Designing a minibinder against the OV-16 antigen

The surface that the binder covers on the OV-16 antigen from Dorylaimia is made almost entirely of loops. A stretch rich in glycine and proline runs through it, accompanied by methionine, isoleucine and a tryptophan from a strand, with arginines and histidines scattered around them. The binder is a helical protein of 78 residues. All structures and binding changes described here come from computation, and none has been measured.

Target sequence: MAEDVAGKFKEAGIVPDVLDKAPTEKLEVLFPGKPAVSLGDIFHTLDVRHAPKVSYPGKEGHYYSLIMIDPDNLSRENPCQAEWIQWMVLNIPYDAISAGMMSRHLVGYMIPGPQPRTGLHRFVFLLFEHHMRKLNQPSIKSRAKFKVREFMAKHKLSDPVAGNYFLSQHEG

Starting binder: GIELSEDEREDYKWIFRQALYYGATKKGEDAEEVTDEMVQEYLETLEELGLREFRERYFDIFKDYLEDSGLIKIFLER

Computed backbone of the complex, before any changes:
Amino acid sequence: MAEDVAGKFKEAGIVPDVLDKAPTEKLEVLFPGKPAVSLGDIFHTLDVRHAPKVSYPGKEGHYYSLIMIDPDNLSRENPCQAEWIQWMVLNIPYDAISAGMMSRHLVGYMIPGPQPRTGLHRFVFLLFEHHMRKLNQPSIKSRAKFKVREFMAKHKLSDPVAGNYFLSQHEG
Amino acid sequence: GIELSEDEREDYKWIFRQALYYGATKKGEDAEEVTDEMVQEYLETLEELGLREFRERYFDIFKDYLEDSGLIKIFLER
Repeated sequence: MAEDVAGKFKEAGIVPDVLDKAPTEKLEVLFPGKPAVSLGDIFHTLDVRHAPKVSYPGKEGHYYSLIMIDPDNLSRENPCQAEWIQWMVLNIPYDAISAGMMSRHLVGYMIPGPQPRTGLHRFVFLLFEHHMRKLNQPSIKSRAKFKVREFMAKHKLSDPVAGNYFLSQHEG
Repeated sequence: GIELSEDEREDYKWIFRQALYYGATKKGEDAEEVTDEMVQEYLETLEELGLREFRERYFDIFKDYLEDSGLIKIFLER
């Protein structure tokens, strides 16, 4: 049975907090020694200390871009630093994304670290397919206050083809 | 030394852990090498020295993370 990715993204508030339209496919996200992330799983911060393997069946000749964000920085109730970029890998060739191989990290993987006493944070993965073209994106100066919608508009990106998310919180 | 509230202790331990993770990642080292004992040792050192002397001795270890995270103001102003 296909999972209801769009329903899950709406239930979690990722639509409309981050996106106007949810992806329809679940992105495969595998942390070492753990089951694949299943839309809204709660992960202990110790379990996400390494960048996960992220894969998607890429179309020959196409390029993909992966963005991982925390829209709940500082907290869900006060997201004044949202969206916080946890990881950004642009212009991934189809064979690399199919194999789960990441190179050229525009923004390196930052270990999820929800602040004490801020409750559960959503950690959202979005994969964009941009056909046979590469994005021209200069370096990102700050992880804070990124806006996925503005990035999509700037680069004329369609809605993400796949996505996933997990929840995590500070564990004293 | 300095006395820290329970929340302040938790906040500083969090900062130390994140900064150590950041440093390990930059060096290509394994995040599992950052242990609770290391974090606790930094906290105890902060309590012994006070914030001014702690910053003077240990700022370079935490600088890049604090700047990247926007937390450097907290570290410098106390």

1. The first round tests E10K/Y21M in the binder's first helix. E10 lies against target P116, forms a salt bridge with R117 and hydrogen bonds to H170, while Y21 rests on target R49 and I111. Set against the starting design, the variant is predicted to bind far more weakly, and it is dropped. No reliable bound arrangement emerges. A lysine facing R117 could turn attraction into repulsion, but its effect cannot be separated from that of the methionine.

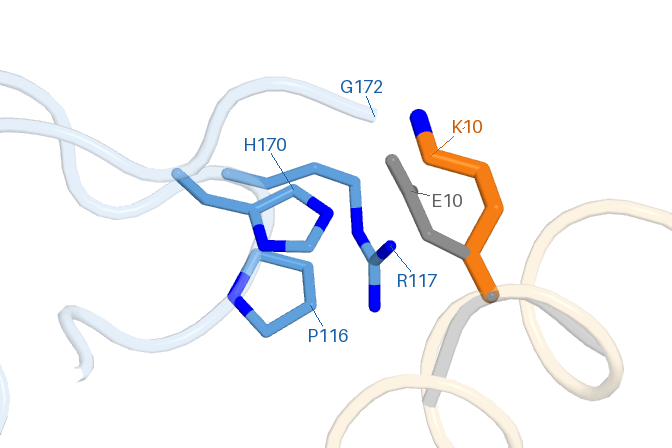
E10K overlaid on the earlier design's pose near P116, R117, H170 and G172, with the old side chain gray, the new one orange and target residues blue. These views use one predicted model apiece and draw its polar contacts as dashes; the text counts only contacts that most of the models share.

2. D11Y replaces a binder aspartate that forms a salt bridge with target R117. Put simply, the model has this binder holding the target far less tightly, so D11 stays. The variant cannot be placed with confidence. Tyrosine removes the charge and adds a bulky ring, and either could be responsible.

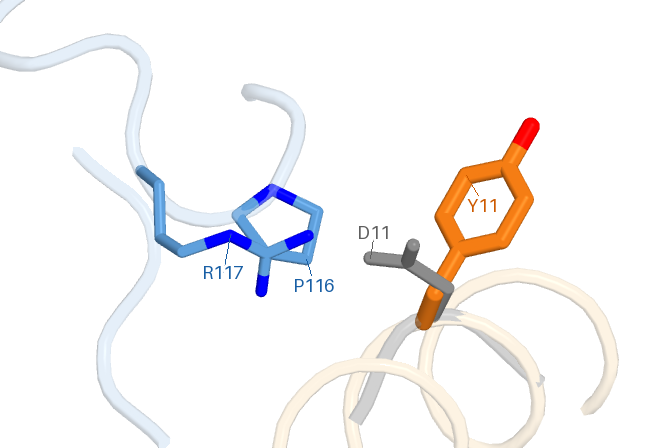
D11Y overlaid on the earlier design's pose, with target P116 and R117.

3. D11S puts a small polar residue in place of the same partner of R117. Were the binder to take it on, the expected result would be a large loss of binding, and it is rejected. Again the placement is uncertain. Serine is unlikely to crowd anything, so the missing carboxylate is the likelier cause.

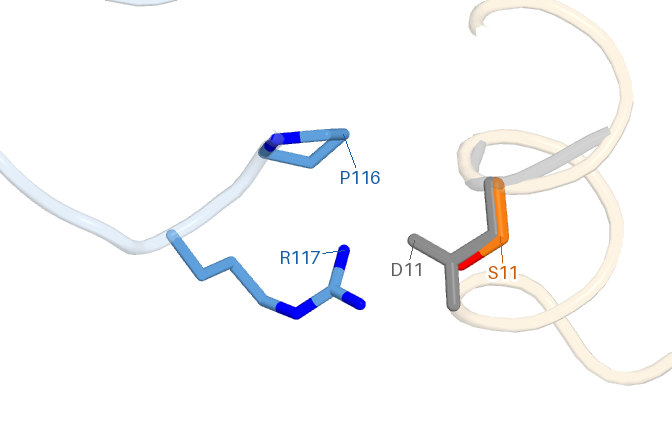
D11S beside target P116 and R117, superimposed on the earlier design's pose.

4. Y65H alters a tyrosine in the binder's third helix that lies against target M110. The variant is expected to show much weaker binding than the running best, and Y65 is retained. No dependable complex is found. Methionine packs well against aromatic faces, and the smaller, more polar histidine may be a poor stand-in.

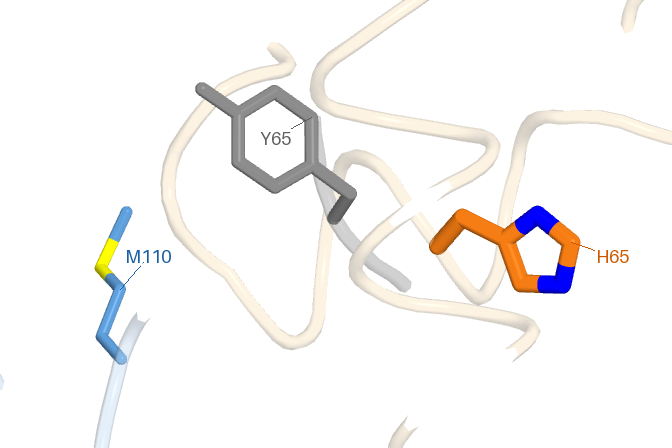
Y65H with target M110.

5. D11E lengthens the acid paired with target R117 by one methylene group. Toward this target the substitution is computed to be strongly unfavorable, and it is discarded. The binder finds no convincing position even though its charge is preserved. This suggests that the site depends on exactly where the carboxylate sits.

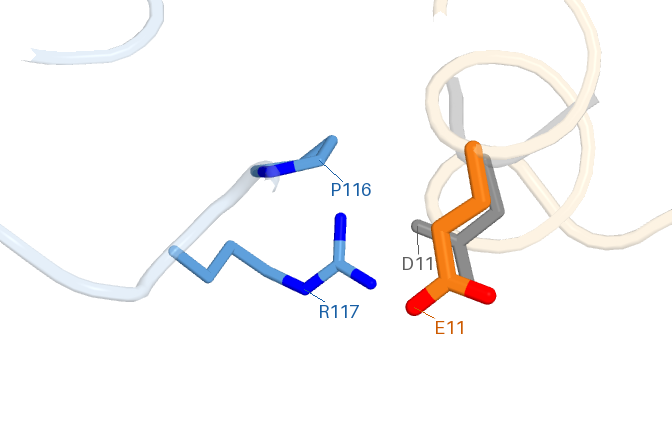
D11E on the earlier design's pose, next to target P116 and R117.

6. E10A/E32D changes two binder glutamates. E10 contacts target P116, R117 and H170, while E32, in a loop, lies against R49 and H50, with a salt bridge to the first and a hydrogen bond to the second. Predicted binding is essentially unchanged, and the pair is not adopted. A10 keeps only the contact with P116. D32 preserves both polar links, although binder A31 loses touch with R49. The polar contacts of E10 appear dispensable here, perhaps because binder D7 and D11 still engage R117.

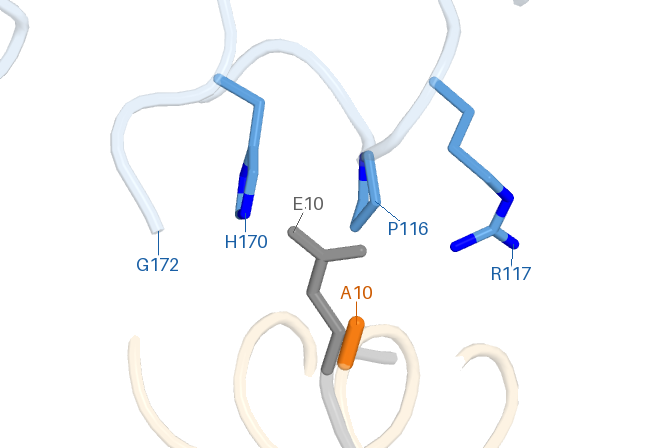
E10A with target P116, R117, H170 and G172.

7. D68T/S69L falls in the third helix, where D68 forms a salt bridge with target R143 and S69 touches W84. The variant and the running best are predicted to bind about equally, so the starting design stands. T68 has no lasting contact, and L69 settles against M110, which binder Y22 ceases to touch. The new nonpolar contact may offset the losses.

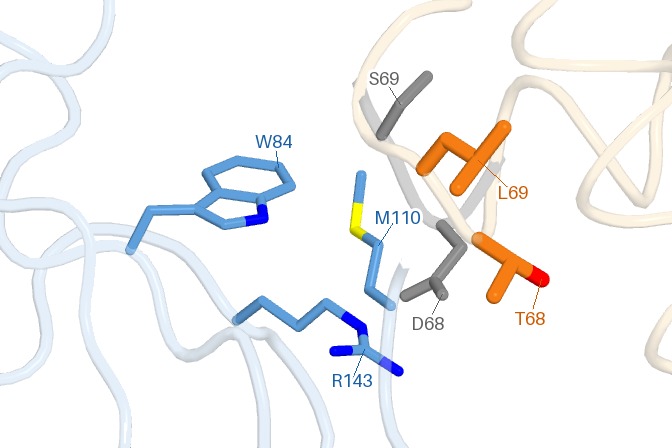
D68T/S69L among target W84, M110 and R143.

8. T25N replaces a first-helix threonine that only grazes target Y109 and I111. In the model, it makes the binder hold the target more tightly, and the variant becomes the running best. N25 hydrogen bonds to H50 and to the backbone of R49. Binder Y21 gains contact with L46 and D68 with M110, while the loop at D30, A31 and E32 gives up contacts with R49 and H50. The amide, which can both donate and accept hydrogen bonds, probably reaches partners that threonine could not.

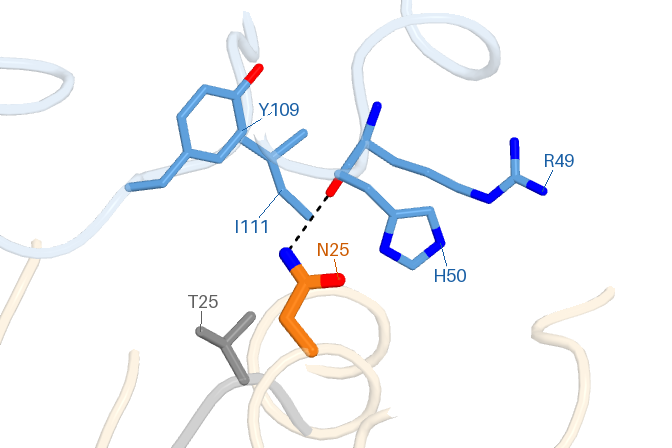
T25N with target R49, H50, Y109 and I111.

9. E77K reverses a charge near the binder's C terminus, where the glutamate has no persistent contact with the target. Were it adopted, no real change in binding would be expected, and E77 remains. The lysine also stays clear of the target, which probably explains the indifference.

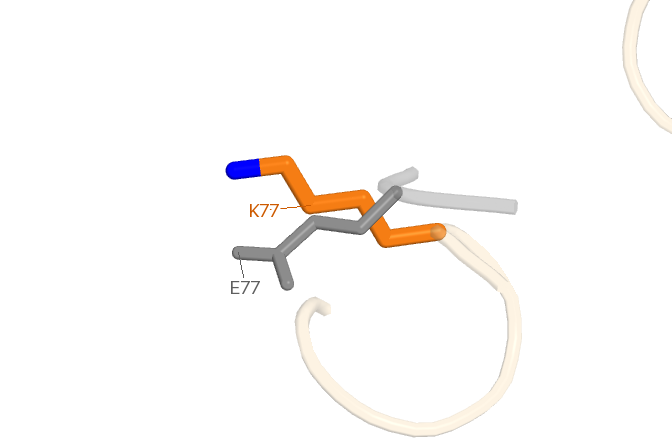
E77K, with no target residue near enough to draw.

10. F16I exchanges a first-helix phenylalanine that does not steadily touch the target. The variant is predicted to bind on a par with the running best and is not carried forward. I16 likewise stays out of the interface. The hydrogen bond from binder E10 to target H170 disappears at no evident cost, in keeping with round 6.

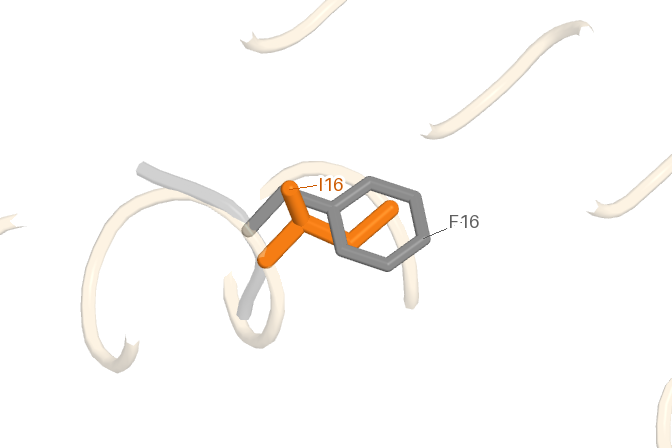
F16I, shown without target residues because none lies close by.

11. W14M/Y21I replaces two aromatic residues of the first helix. W14 hydrogen bonds to the backbone at target G113 and P114 and lies against Q115, P116 and H170, while Y21 touches L46, R49 and I111. The model finds the pair highly unfavorable, and it is rejected. No trustworthy pose results. Methionine offers neither the flat indole ring nor its NH donor, a plausible cause, but isoleucine may share the blame.

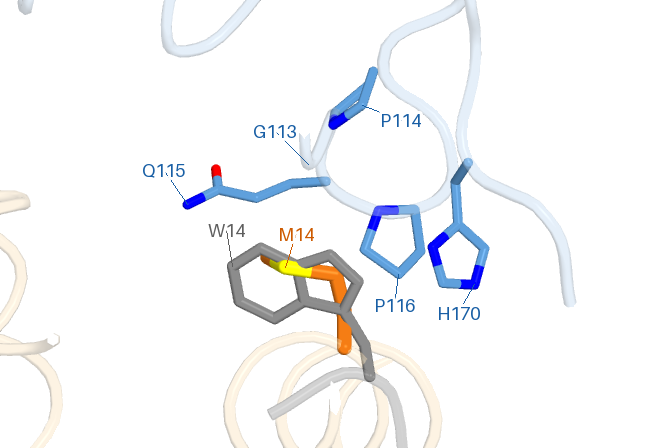
W14M with target G113, P114, Q115, P116 and H170.

12. Y22H alters the first-helix tyrosine that rests on target M110 in the starting complex. Predicted binding is severely impaired, so Y22 is kept. The binder's position becomes uncertain. As at position 65, histidine may offer too little nonpolar surface, although round 7 shows that the contact with M110 need not be the whole explanation.

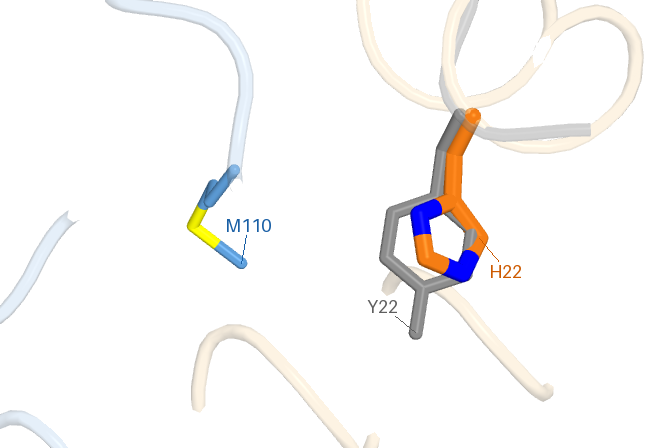
Y22H overlaid on the earlier design's pose near target M110.

13. A31P/E32S changes two binder loop residues, neither of which holds a steady target contact in the running best. The variant is predicted to bind more tightly and takes over as the running best. P31 lies against target R49 and I111, and S32 against R49. Binder D30 gains a salt bridge to R49 and S69 touches W84, while Y21 and N25 lose their links to R49 and E10 its hydrogen bond to H170. Proline may stiffen the loop in a useful shape, but the gain belongs to the pair.

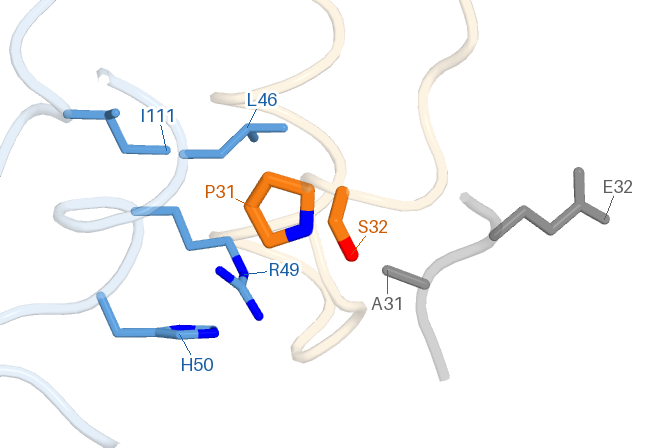
A31P/E32S with target L46, R49, H50 and I111, the old binder overlaid on the new pose.

14. Y21Q replaces the tyrosine that now rests on target L46 and I111. Put simply, the binder is expected to hold on more tightly, and Q21 joins N25, P31 and S32 in the running best. Glutamine keeps the contact with I111 as the whole binder shifts. Binder Y22 reaches W84 and R143 and E10 regains its bond to H170, while D30 and P31 leave R49. Removing the ring may let the binder seat itself better. The methionine and isoleucine tried here came with other substitutions, so whether they could do the same is unknown.

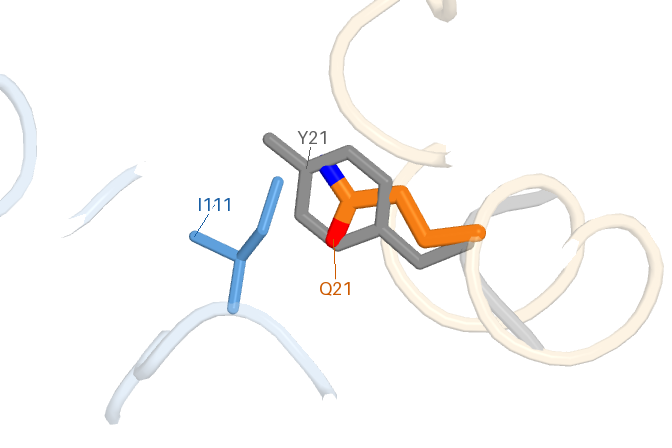
Y21Q with target I111, the old binder overlaid on the new pose.

15. L71D introduces an acid in the binder's fourth helix, where the leucine lies against target L74. Taking it on would bring a large predicted loss of binding, so L71 stays. D71 scarcely reaches L74, and a new contact between binder Q18 and M110 does not compensate. A short, charged side chain is probably ill suited to this nonpolar spot.

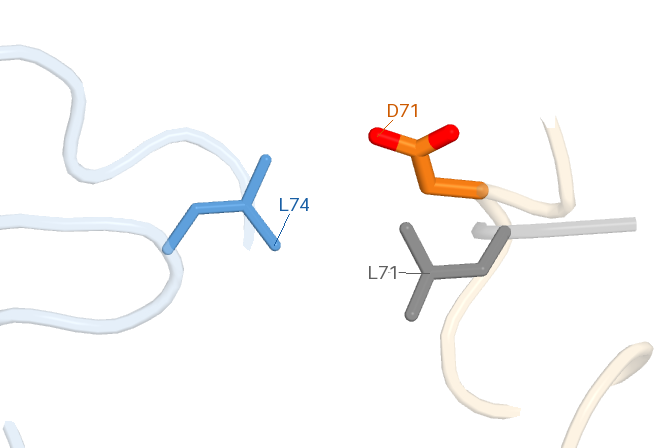
L71D with target L74.

16. D68T/L71K combines substitutions in the third and fourth helices. In the present pose, D68 touches target W84 and S142 and hydrogen bonds to S142 and the backbone of R143 and A144, while L71 touches L74. The variant is expected to bind more weakly than the running best and is set aside. T68 keeps only W84, and binder S69 loses a backbone hydrogen bond to Q81. K71 still reaches L74 and adds a hydrogen bond to Q115. The lost bonds at position 68 are a plausible cause, since D68 had different contacts when threonine was tolerated in round 7, but the lysine may contribute.

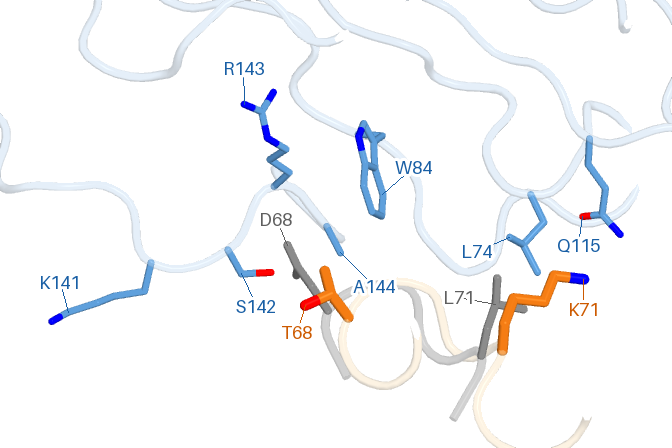
D68T/L71K with target L74, W84, Q115, K141, S142, R143 and A144.

17. D11A trims the binder's salt-bridge partner of target R117 to a methyl group. Its computed effect on binding is strongly unfavorable, and D11 is retained. No credible pose is obtained. Alanine suits a helix and causes no crowding, so the result points again to a precisely placed carboxylate.

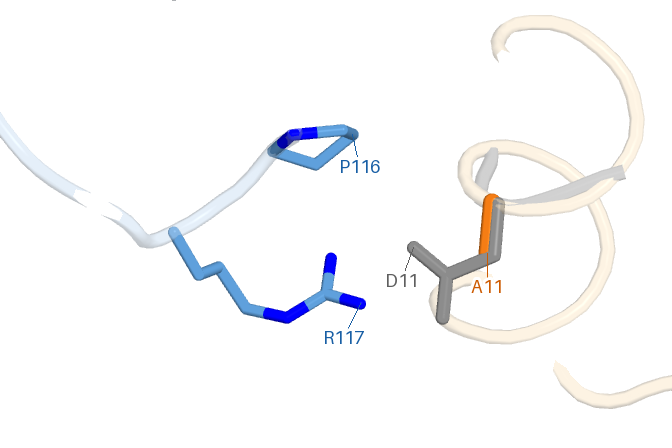
D11A superimposed on the earlier design's pose, with target P116 and R117.

18. Q18V/D68F places nonpolar residues in the first and third helices. Q18 only brushes target M110 and G113, whereas D68 touches W84 and hydrogen bonds to the loop from S142 to A144. Modelled binding is greatly impaired, and the pair is rejected. The complex cannot be confidently modelled. Phenylalanine cannot reproduce the aspartate's hydrogen bonds and may crowd the loop, though valine is not tested alone.

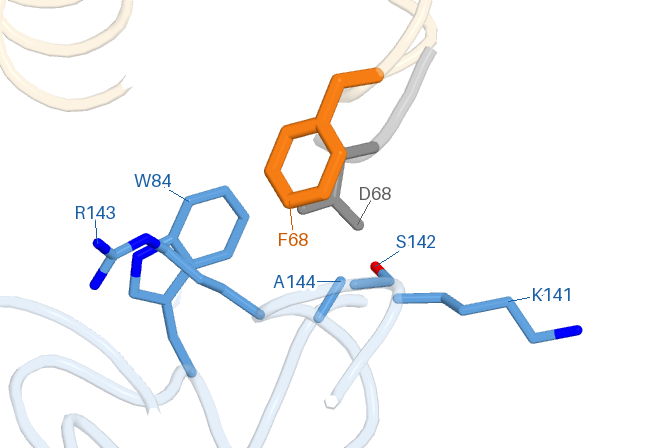
D68F with target W84, K141, S142, R143 and A144.

The best design overall is that of round 14, carrying Y21Q/T25N/A31P/E32S. It is predicted to bind far better than the start, with a confidently modelled interface.

Final binder: GIELSEDEREDYKWIFRQALQYGANKKGEDPSEVTDEMVQEYLETLEELGLREFRERYFDIFKDYLEDSGLIKIFLER

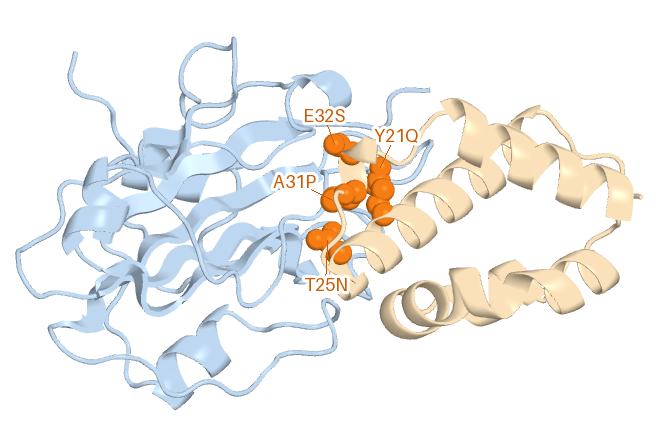
The whole final complex, with the target pale blue, the binder pale orange and the side chains that differ from the start as orange spheres.

The predictions favor a binder that meets target R117 with aspartate at position 11, where tyrosine, serine, alanine and even glutamate are all costly. Binder D7 and E10 add salt bridges, though E10 appears less important. W14 covers the target from P114 to P116 and bonds to its backbone, making it worth keeping, although it is never changed alone.

Around target W84 and M110, the predictions favor tyrosine over histidine at binder positions 22 and 65. Aspartate at 68 suits the loop from S142 to A144, and leucine at 71 suits L74, where aspartate is best avoided. Near target R49, Y109 and I111, they favor glutamine at 21, asparagine at 25, whose final partner is the backbone of Y109, and proline and serine together at 31 and 32. Positions 16 and 77 lie outside the interface and tolerate the substitutions tried.